# Side-chain swaps in a minibinder for a Bacillota antibiotic biosynthesis monooxygenase

The target is an antibiotic biosynthesis monooxygenase from Bacillota.

Target sequence: MSNNRENVILYIRFKIKSGKKEEFRELLSANMRAMEHEPAFVSAVLSDDIDNSNEVTLFEIWKGTKESWLKEELPKPYRKRYENKLVDLIDERMISYLTPTNEWRTNLTNNKID

Starting binder: MTREEKLFDRLLELYLKAQYGGTRESMEEMLDFYRKNKAGMPGKAETIREFYEMVKRMLEALQ

Folding the sequences together gives this model.
């Protein structure tokens, strides 16, 4: 049985302001490009909410714990630029921290990208 | 850094601790800092109000 205590999932839901979804996607993509270079970053899946067109969900997997993420990742400079602009684009953001317990795996997308 | 820039950097730091930390204490600290210091950031008044409203809504949802 694998031990997942050294990984943390950030489950993030955004409610995007009317008319701001295109700007939001551009800002988020830029933040993700910065984020994916971090040594503790494992993976992320960005999803549109099927029933709520102005809602977007992000599942991020990081090495570490909630405590280490808040201490080590949150203060990084690239997040200040993102957060300063993000507040003008969203009505709400909800963040949950999850401990992975089990993993069942298949591909979310085709094995060949593009 | 100017006094306004120092205040804004601190508010942004508190905002992030509230948003990502999610504790009542971090939210209250951020809101209190805003109320005491918003007059010192007139060039950013609209942006800091948005930060305040986001955290205020989070705190209300806890109650």
């Amino acid at each position: 049985m694998s031990n997942n205590r050294e990984n943390v999932i950030l489950y993030i839901r955004f409610k995007i302001k009317s008319g701001k979804k295109e700007e939001f996607r551009e800002l988020l993509s830029a933040n993700m490009r910065a984020m994916e270079h971090e040594p503790a970053f494992v993976s992320a899946v960005l999803s549109d909410d099927i029933d709520n067109s102005n809602e977007v969900t992000l599942f991020e997997i990081w090495k570490g714990t909630k405590e280490s993420w808040l201490k080590e990742e949150l203060p990084k400079p690239y997040r200040k630029r993102y957060e300063n602009k993000l507040v003008d684009l969203i009505d709400e953001r909800m963040i949950s921290y999850l401990t992975p317990t089990n993993e069942w795996r298949t591909n979310l997308t085709n094995n060949k990208i593009d | 850094m100017t006094r306004e820039e120092k205040l804004f950097d601190r508010l942004l730091e508190l905002y992030l601790k509230a948003q990502y930390g999610g504790t009542r204490e971090s939210m209250e600290e951020m809101l209190d800092f805003y109320r005491k210091n918003k007059a010192g950031m007139p060039g950013k008044a609209e942006t800091i109000r948005e930060f305040y409203e986001m955290v205020k809504r989070m705190l209300e949802a806890l109650q």

Every structure and binding outcome here is a prediction drawn from a computed model of the interface, not a measurement.

## M54V

Q: What happens when valine replaces M54 in the binder's third helix?

A: The mutant shows a predicted loss against the reference, meaning the best design so far, which for now is the starting binder. M54 rests against the target's I90 and E92, whereas valine only grazes V87. Binder residues E50 and R57 also lose polar links to the target. Methionine's long, flexible shape probably fits this spot better.

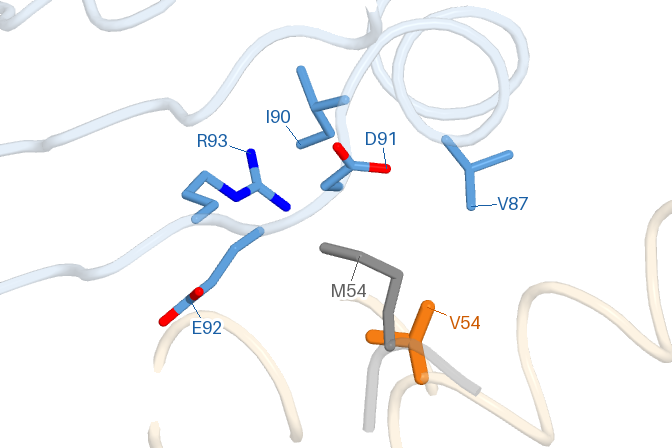
M54V beside target V87, I90 and E92, with the old side chain in gray, the new one in orange and target residues in blue. In every panel, a dashed line is a polar contact in that particular model; only those that persist from model to model count as bonds in the text.

## Y20E

Q: How does glutamate fare in place of Y20, in the binder's first helix?

A: It brings a large predicted loss. Y20 nestles among the target's W69, L74, E83, R93 and I95, hydrogen-bonds to R79, E83 and R93, and makes a backbone hydrogen bond with Y97. The mutant cannot be placed reliably on the target, plausibly because a charged side chain is a poor substitute for a ring in these partly hydrophobic surroundings.

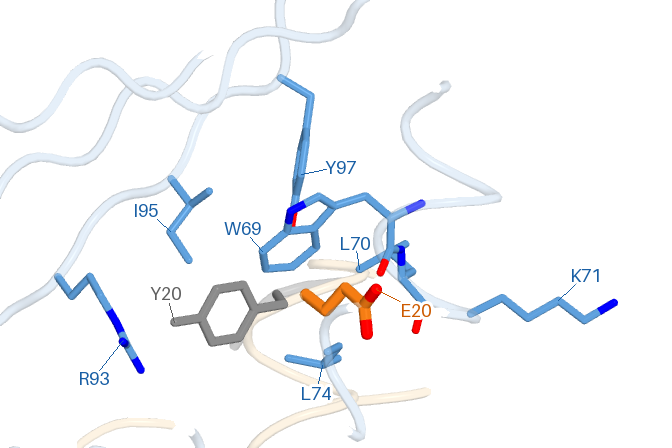
Y20E laid onto the reference's pose, with target residues including W69, L74, R93, I95 and Y97.

## F51V

Q: What if F51, in the binder's third helix, becomes valine?

A: The predicted loss is large. F51 lies against the target's V87, and with valine there the model finds no convincing binding arrangement. Both side chains are hydrophobic, so the ring's size and reach are likely what matter.

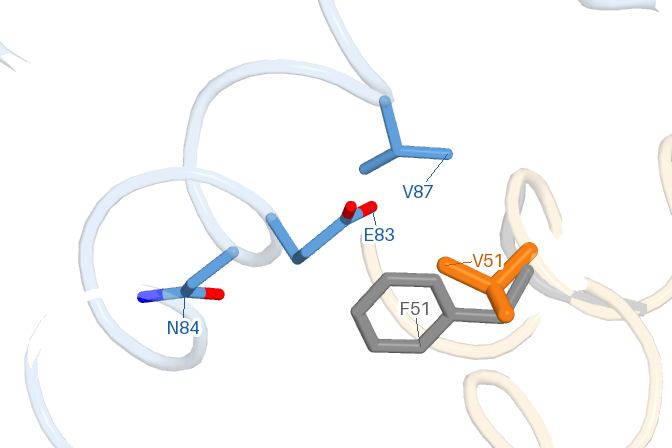
F51V laid onto the reference's pose, near target E83, N84 and V87.

## Y15D

Q: What does aspartate do in place of the binder's Y15, in helix 1?

A: This swap gives a predicted loss. Y15 only brushes the target's E83, V87 and R93, and aspartate keeps just a faint touch on R93. Elsewhere, binder L12 gains contact with target E83 and N84, binder T47 hydrogen-bonds to target D88, and binder E50 leaves target V87. These mixed changes do not clearly explain the result.

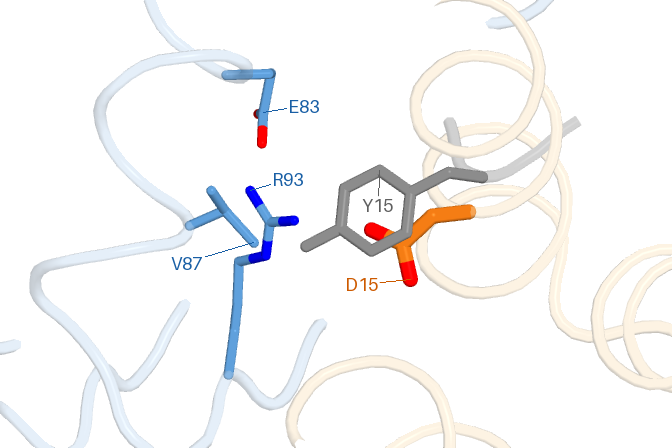
Y15D with target E83, V87 and R93.

## Y20M

Q: How does methionine compare with tyrosine at binder position 20?

A: A large predicted loss follows. Tyrosine's contacts around the target's W69, L74, E83 and R93 give way to a complex too uncertain to interpret. Taken with Y20E, this suggests that neither polarity nor hydrophobicity is enough alone, and that the site suits a ring carrying a hydrogen-bonding group.

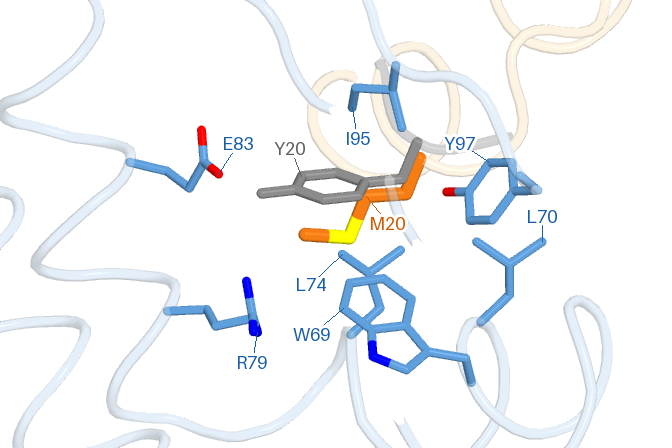
Y20M laid onto the reference's pose, with target residues including W69, L74, R79 and E83.

## L16I

Q: What comes of swapping L16, in the binder's first helix, for its isomer isoleucine?

A: The result is a large predicted loss. L16 sits against the target's L74 and E83, while the mutant has no dependable modelled position. Isoleucine branches closer to the backbone, which may crowd this part of the interface.

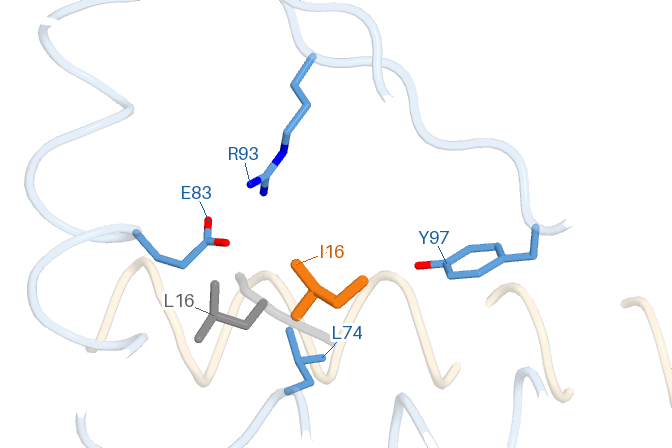
L16I with target L74, E83, R93 and Y97.

## Q19D

Q: What is the effect of aspartate at the binder's Q19, in helix 1?

A: It registers as a predicted loss. Glutamine's hydrogen bond to the target's R93 becomes a salt bridge, and binder Y15 gains a hydrogen bond to the same arginine. That looks favorable, so the contacts alone do not account for the outcome. The cost of stripping water from a short, charged side chain may outweigh the new pairing.

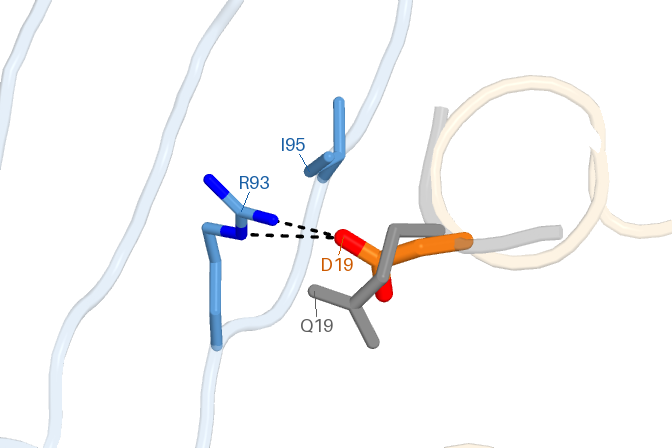
Q19D beside target R93 and I95.

## T47S

Q: What happens when T47, in the binder's third helix, is trimmed to serine?

A: Predicted binding is essentially unchanged, so the reference stays. Threonine only skims the target's N84 and V87, and serine makes no lasting contact. There seems to be little to lose by removing the methyl group.

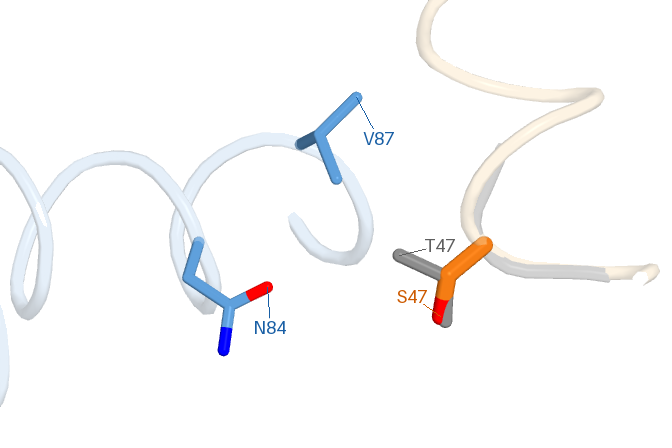
T47S near target N84 and V87.

## T47I

Q: And what if the binder's T47 becomes isoleucine?

A: The prediction is again about level, and the swap is not kept. Isoleucine settles against the target's N84 and V87, which threonine hardly reaches, but the extra nonpolar contact brings no evident benefit.

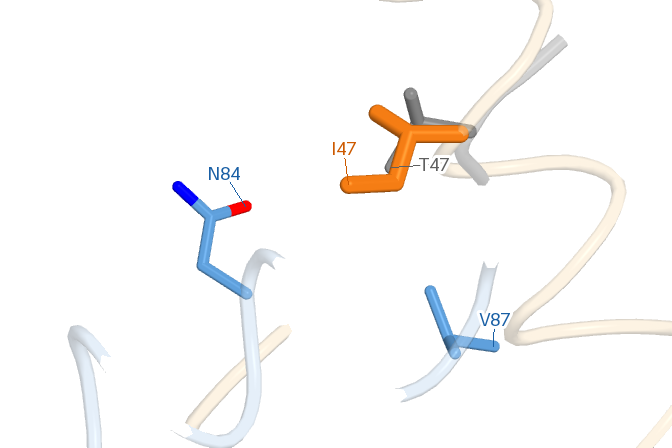
T47I near target N84 and V87.

## M54W

Q: How does tryptophan fare at the binder's M54?

A: The mutant comes out with a predicted loss. Tryptophan keeps methionine's contacts with the target's I90 and E92, and also touches D91 and hydrogen-bonds to its backbone. Binder R57 loses its own bond to that backbone. With both valine and tryptophan trailing methionine, shape and flexibility appear to count for more than bulk.

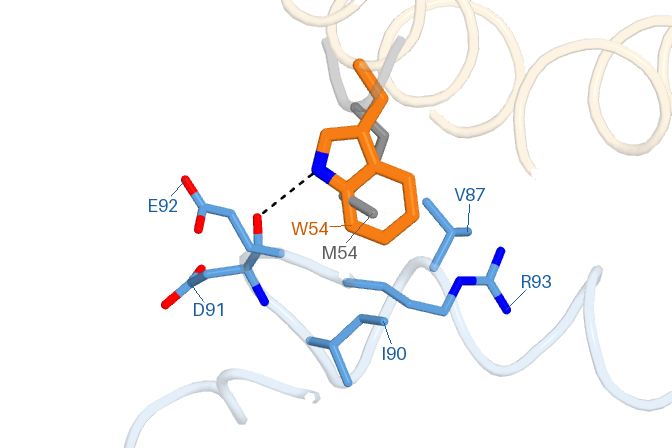
M54W with target residues including I90, D91 and E92.

## E50K

Q: What does reversing the charge of E50, in the binder's third helix, do?

A: It produces a predicted gain, and this mutant becomes the reference. Glutamate forms a salt bridge with the target's K17 and leans on V87. Lysine keeps the V87 contact and pairs with the target's D88 instead. That acid lies right beside V87 and may be the better-placed partner.

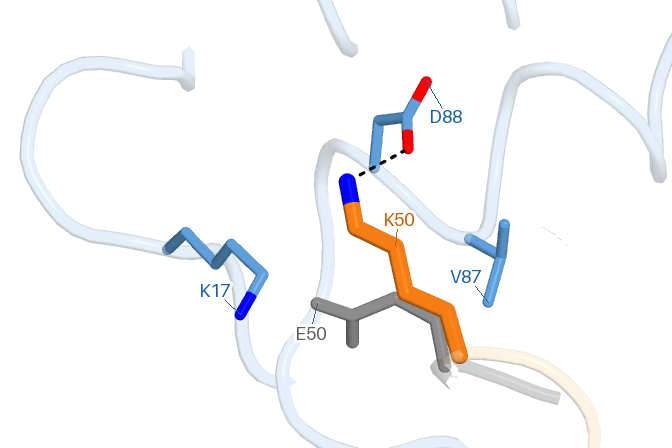
E50K with target K17, V87 and D88.

## D9I

Q: With E50K in place, what if the binder's D9, in helix 1, becomes isoleucine?

A: The outcome is a predicted loss. D9 makes a salt bridge with the target's K80. The mutant is modelled in a different pose, where isoleucine meets the target's E67, L70 and K71. The charge pair may therefore help hold the first helix in position.

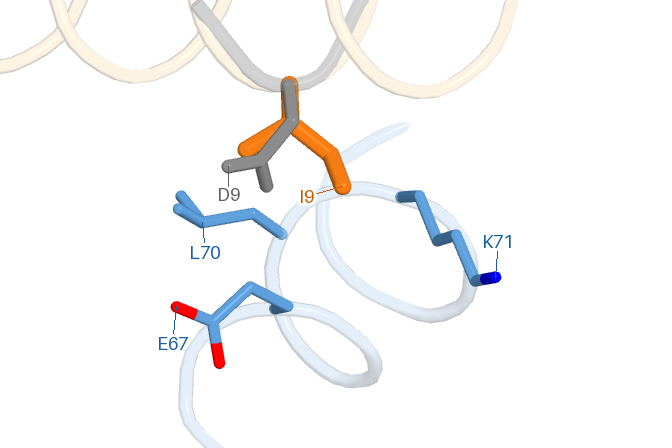
D9I with the old binder laid onto the new pose, beside target E67, L70 and K71.

## Q19D with E50K

Q: How does the binder swap Q19D behave now that the reference carries E50K?

A: Once more there is a predicted loss. A salt bridge again replaces the hydrogen bond to the target's R93, and this time binder M54 slips off target E92. The same outcome in both backgrounds suggests that the longer, neutral glutamine is the better fit.

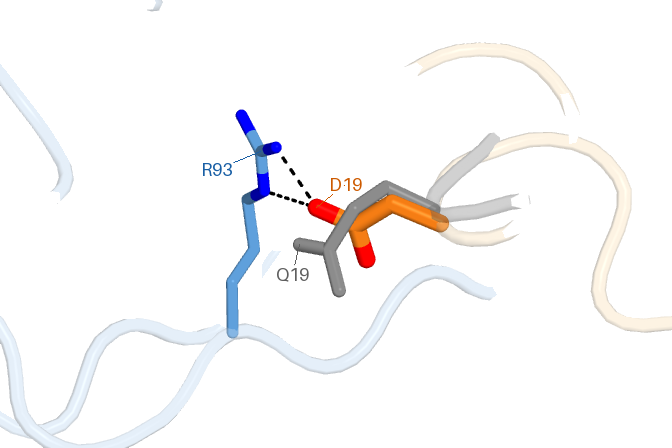
Q19D beside target R93.

## T47K

Q: What does lysine do at the binder's T47?

A: A predicted gain results, and T47K joins E50K in the reference. Where threonine makes only glancing contact, lysine forms a salt bridge with the target's D88 and hydrogen-bonds to the backbone of N84. Binder L16 also picks up target K80, and binder Y20 settles against target R79. Since serine and isoleucine change little, lysine's reach and positive charge are the likely cause.

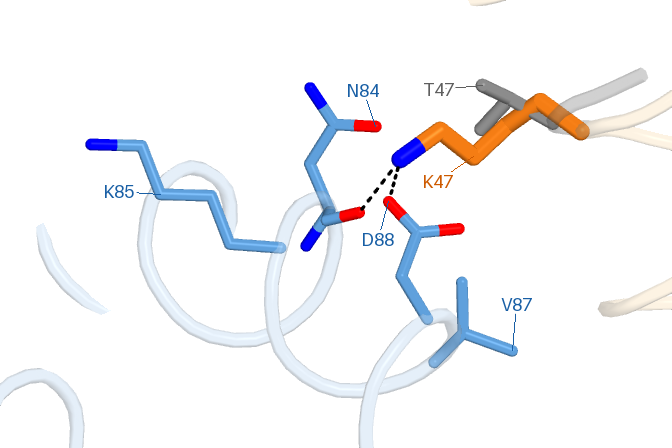
T47K with target N84, K85, V87 and D88.

## L59Y

Q: What follows from putting tyrosine at L59, late in the binder's third helix?

A: Predicted binding holds steady, and the reference keeps leucine. Neither side chain has a consistent contact with the target. Binder R57 gains a salt bridge with target E92 while binder F8 loses touch with target N84, with no apparent net effect.

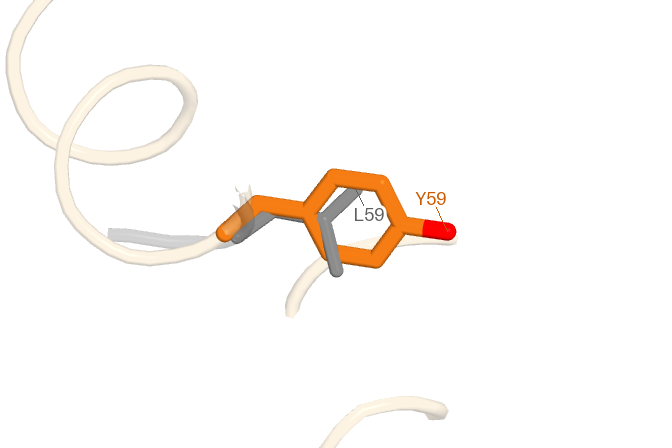
L59Y, with no target residue close enough to be drawn.

## L16M

Q: How does methionine compare with leucine at binder position 16?

A: This mutant earns a predicted gain and becomes the reference. Methionine retains leucine's contacts with the target's L74, K80 and E83 and extends to R79, although binder Y20 gives up both its hydrogen bond and its packing with that arginine. Read alongside L16I, this suggests that a flexible, unbranched chain threads between these target residues more easily than a branched one.

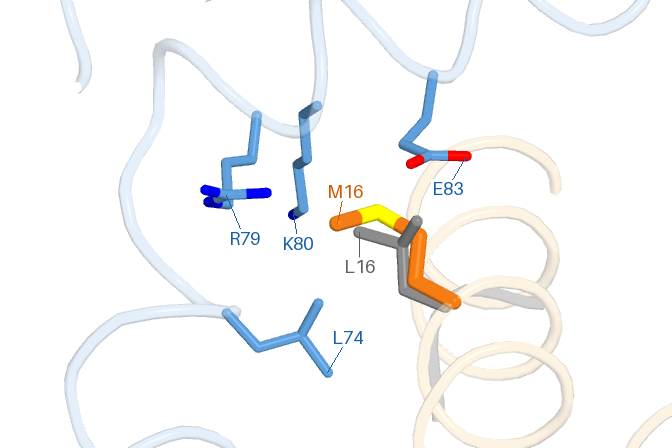
L16M among target L74, R79, K80 and E83.

## R57N

Q: What happens when R57, in the binder's third helix, is shortened to asparagine?

A: The prediction hardly moves, and arginine stays. R57 hydrogen-bonds to the backbone of the target's D91, while asparagine has no persistent partner. That bond appears to contribute little, perhaps because water can take its place.

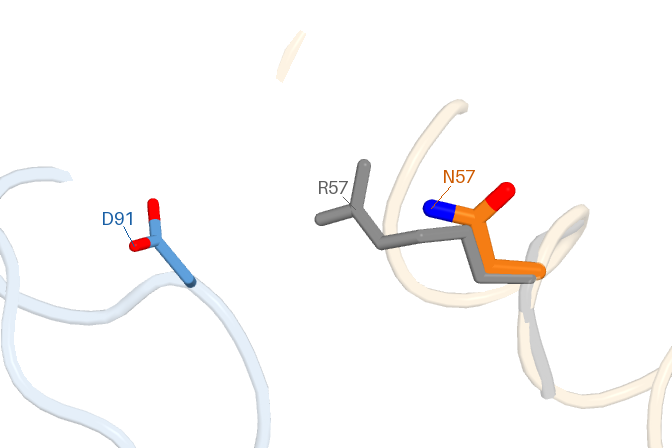
R57N near target D91.

## F8L

Q: What if leucine replaces F8, in the binder's first helix?

A: There is no clear predicted gain or loss, so the reference stands. The ring's contact with the target's N84 disappears and the new leucine does not replace it. Binder L12 now touches that asparagine, which may compensate.

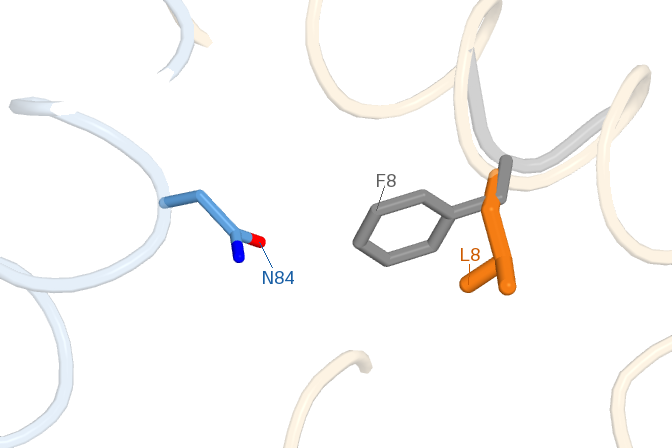
F8L near target N84.

## L12F

Q: How does phenylalanine fare at the binder's L12, in helix 1?

A: It leads to a predicted loss. Leucine rests on the target's K80, and the ring spreads across K80, E83 and N84. Meanwhile binder F8 loses target N84 and binder M16 loses target K80, so the larger side chain may be gaining its contacts at its neighbors' expense.

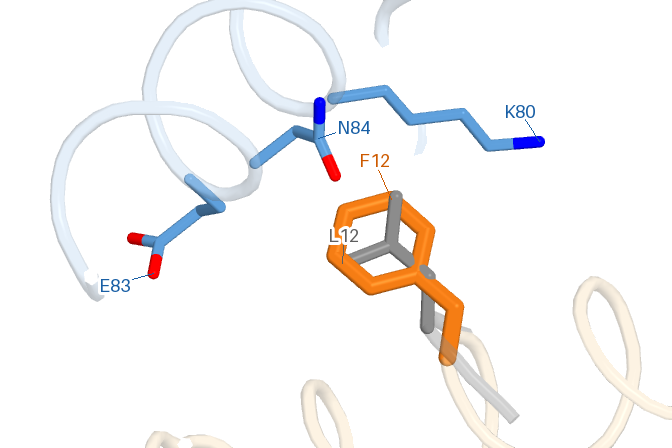
L12F with target K80, E83 and N84.

## L16M, T47K and E50K together

The best design overall carries L16M, T47K and E50K. It shows a large predicted gain over the starting binder, and its interface is modelled with confidence.

Final binder: MTREEKLFDRLLELYMKAQYGGTRESMEEMLDFYRKNKAGMPGKAEKIRKFYEMVKRMLEALQ

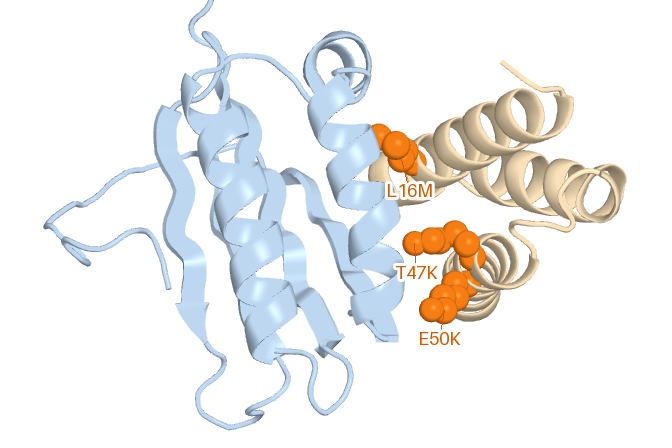
The whole final complex, with the target in pale blue, the binder in pale orange and the side chains changed by L16M, T47K and E50K as orange spheres.

## What this target wants from a binder

On the binder's first helix, the predictions favor tyrosine at position 20, where it combines packing against the target's W69, L74 and I95 with hydrogen bonds to E83 and R93. Binder position 16 does best with flexible methionine, lying among target L74, R79, K80 and E83. Around these, the favored binder keeps an acid at 9 for target K80, leucine at 12, tyrosine at 15 and neutral glutamine at 19 for target R93.

On the third helix, the predictions favor lysines at 47 and 50, both paired with the target's D88. They also favor phenylalanine at 51 against target V87, and methionine at 54 against target I90 and E92. Binder positions 8, 57 and 59 tolerate the one swap tried at each.

The swaps most worth avoiding, by these predictions, remove the binder's ring at 20 or 51 or put isoleucine at 16. Aspartate at 15 or 19, isoleucine at 9, phenylalanine at 12, and valine or tryptophan at 54 also bring predicted losses. Extra contact alone is a poor guide on this surface: the predicted gains come from long, flexible side chains whose charge or shape suits the target residues within reach.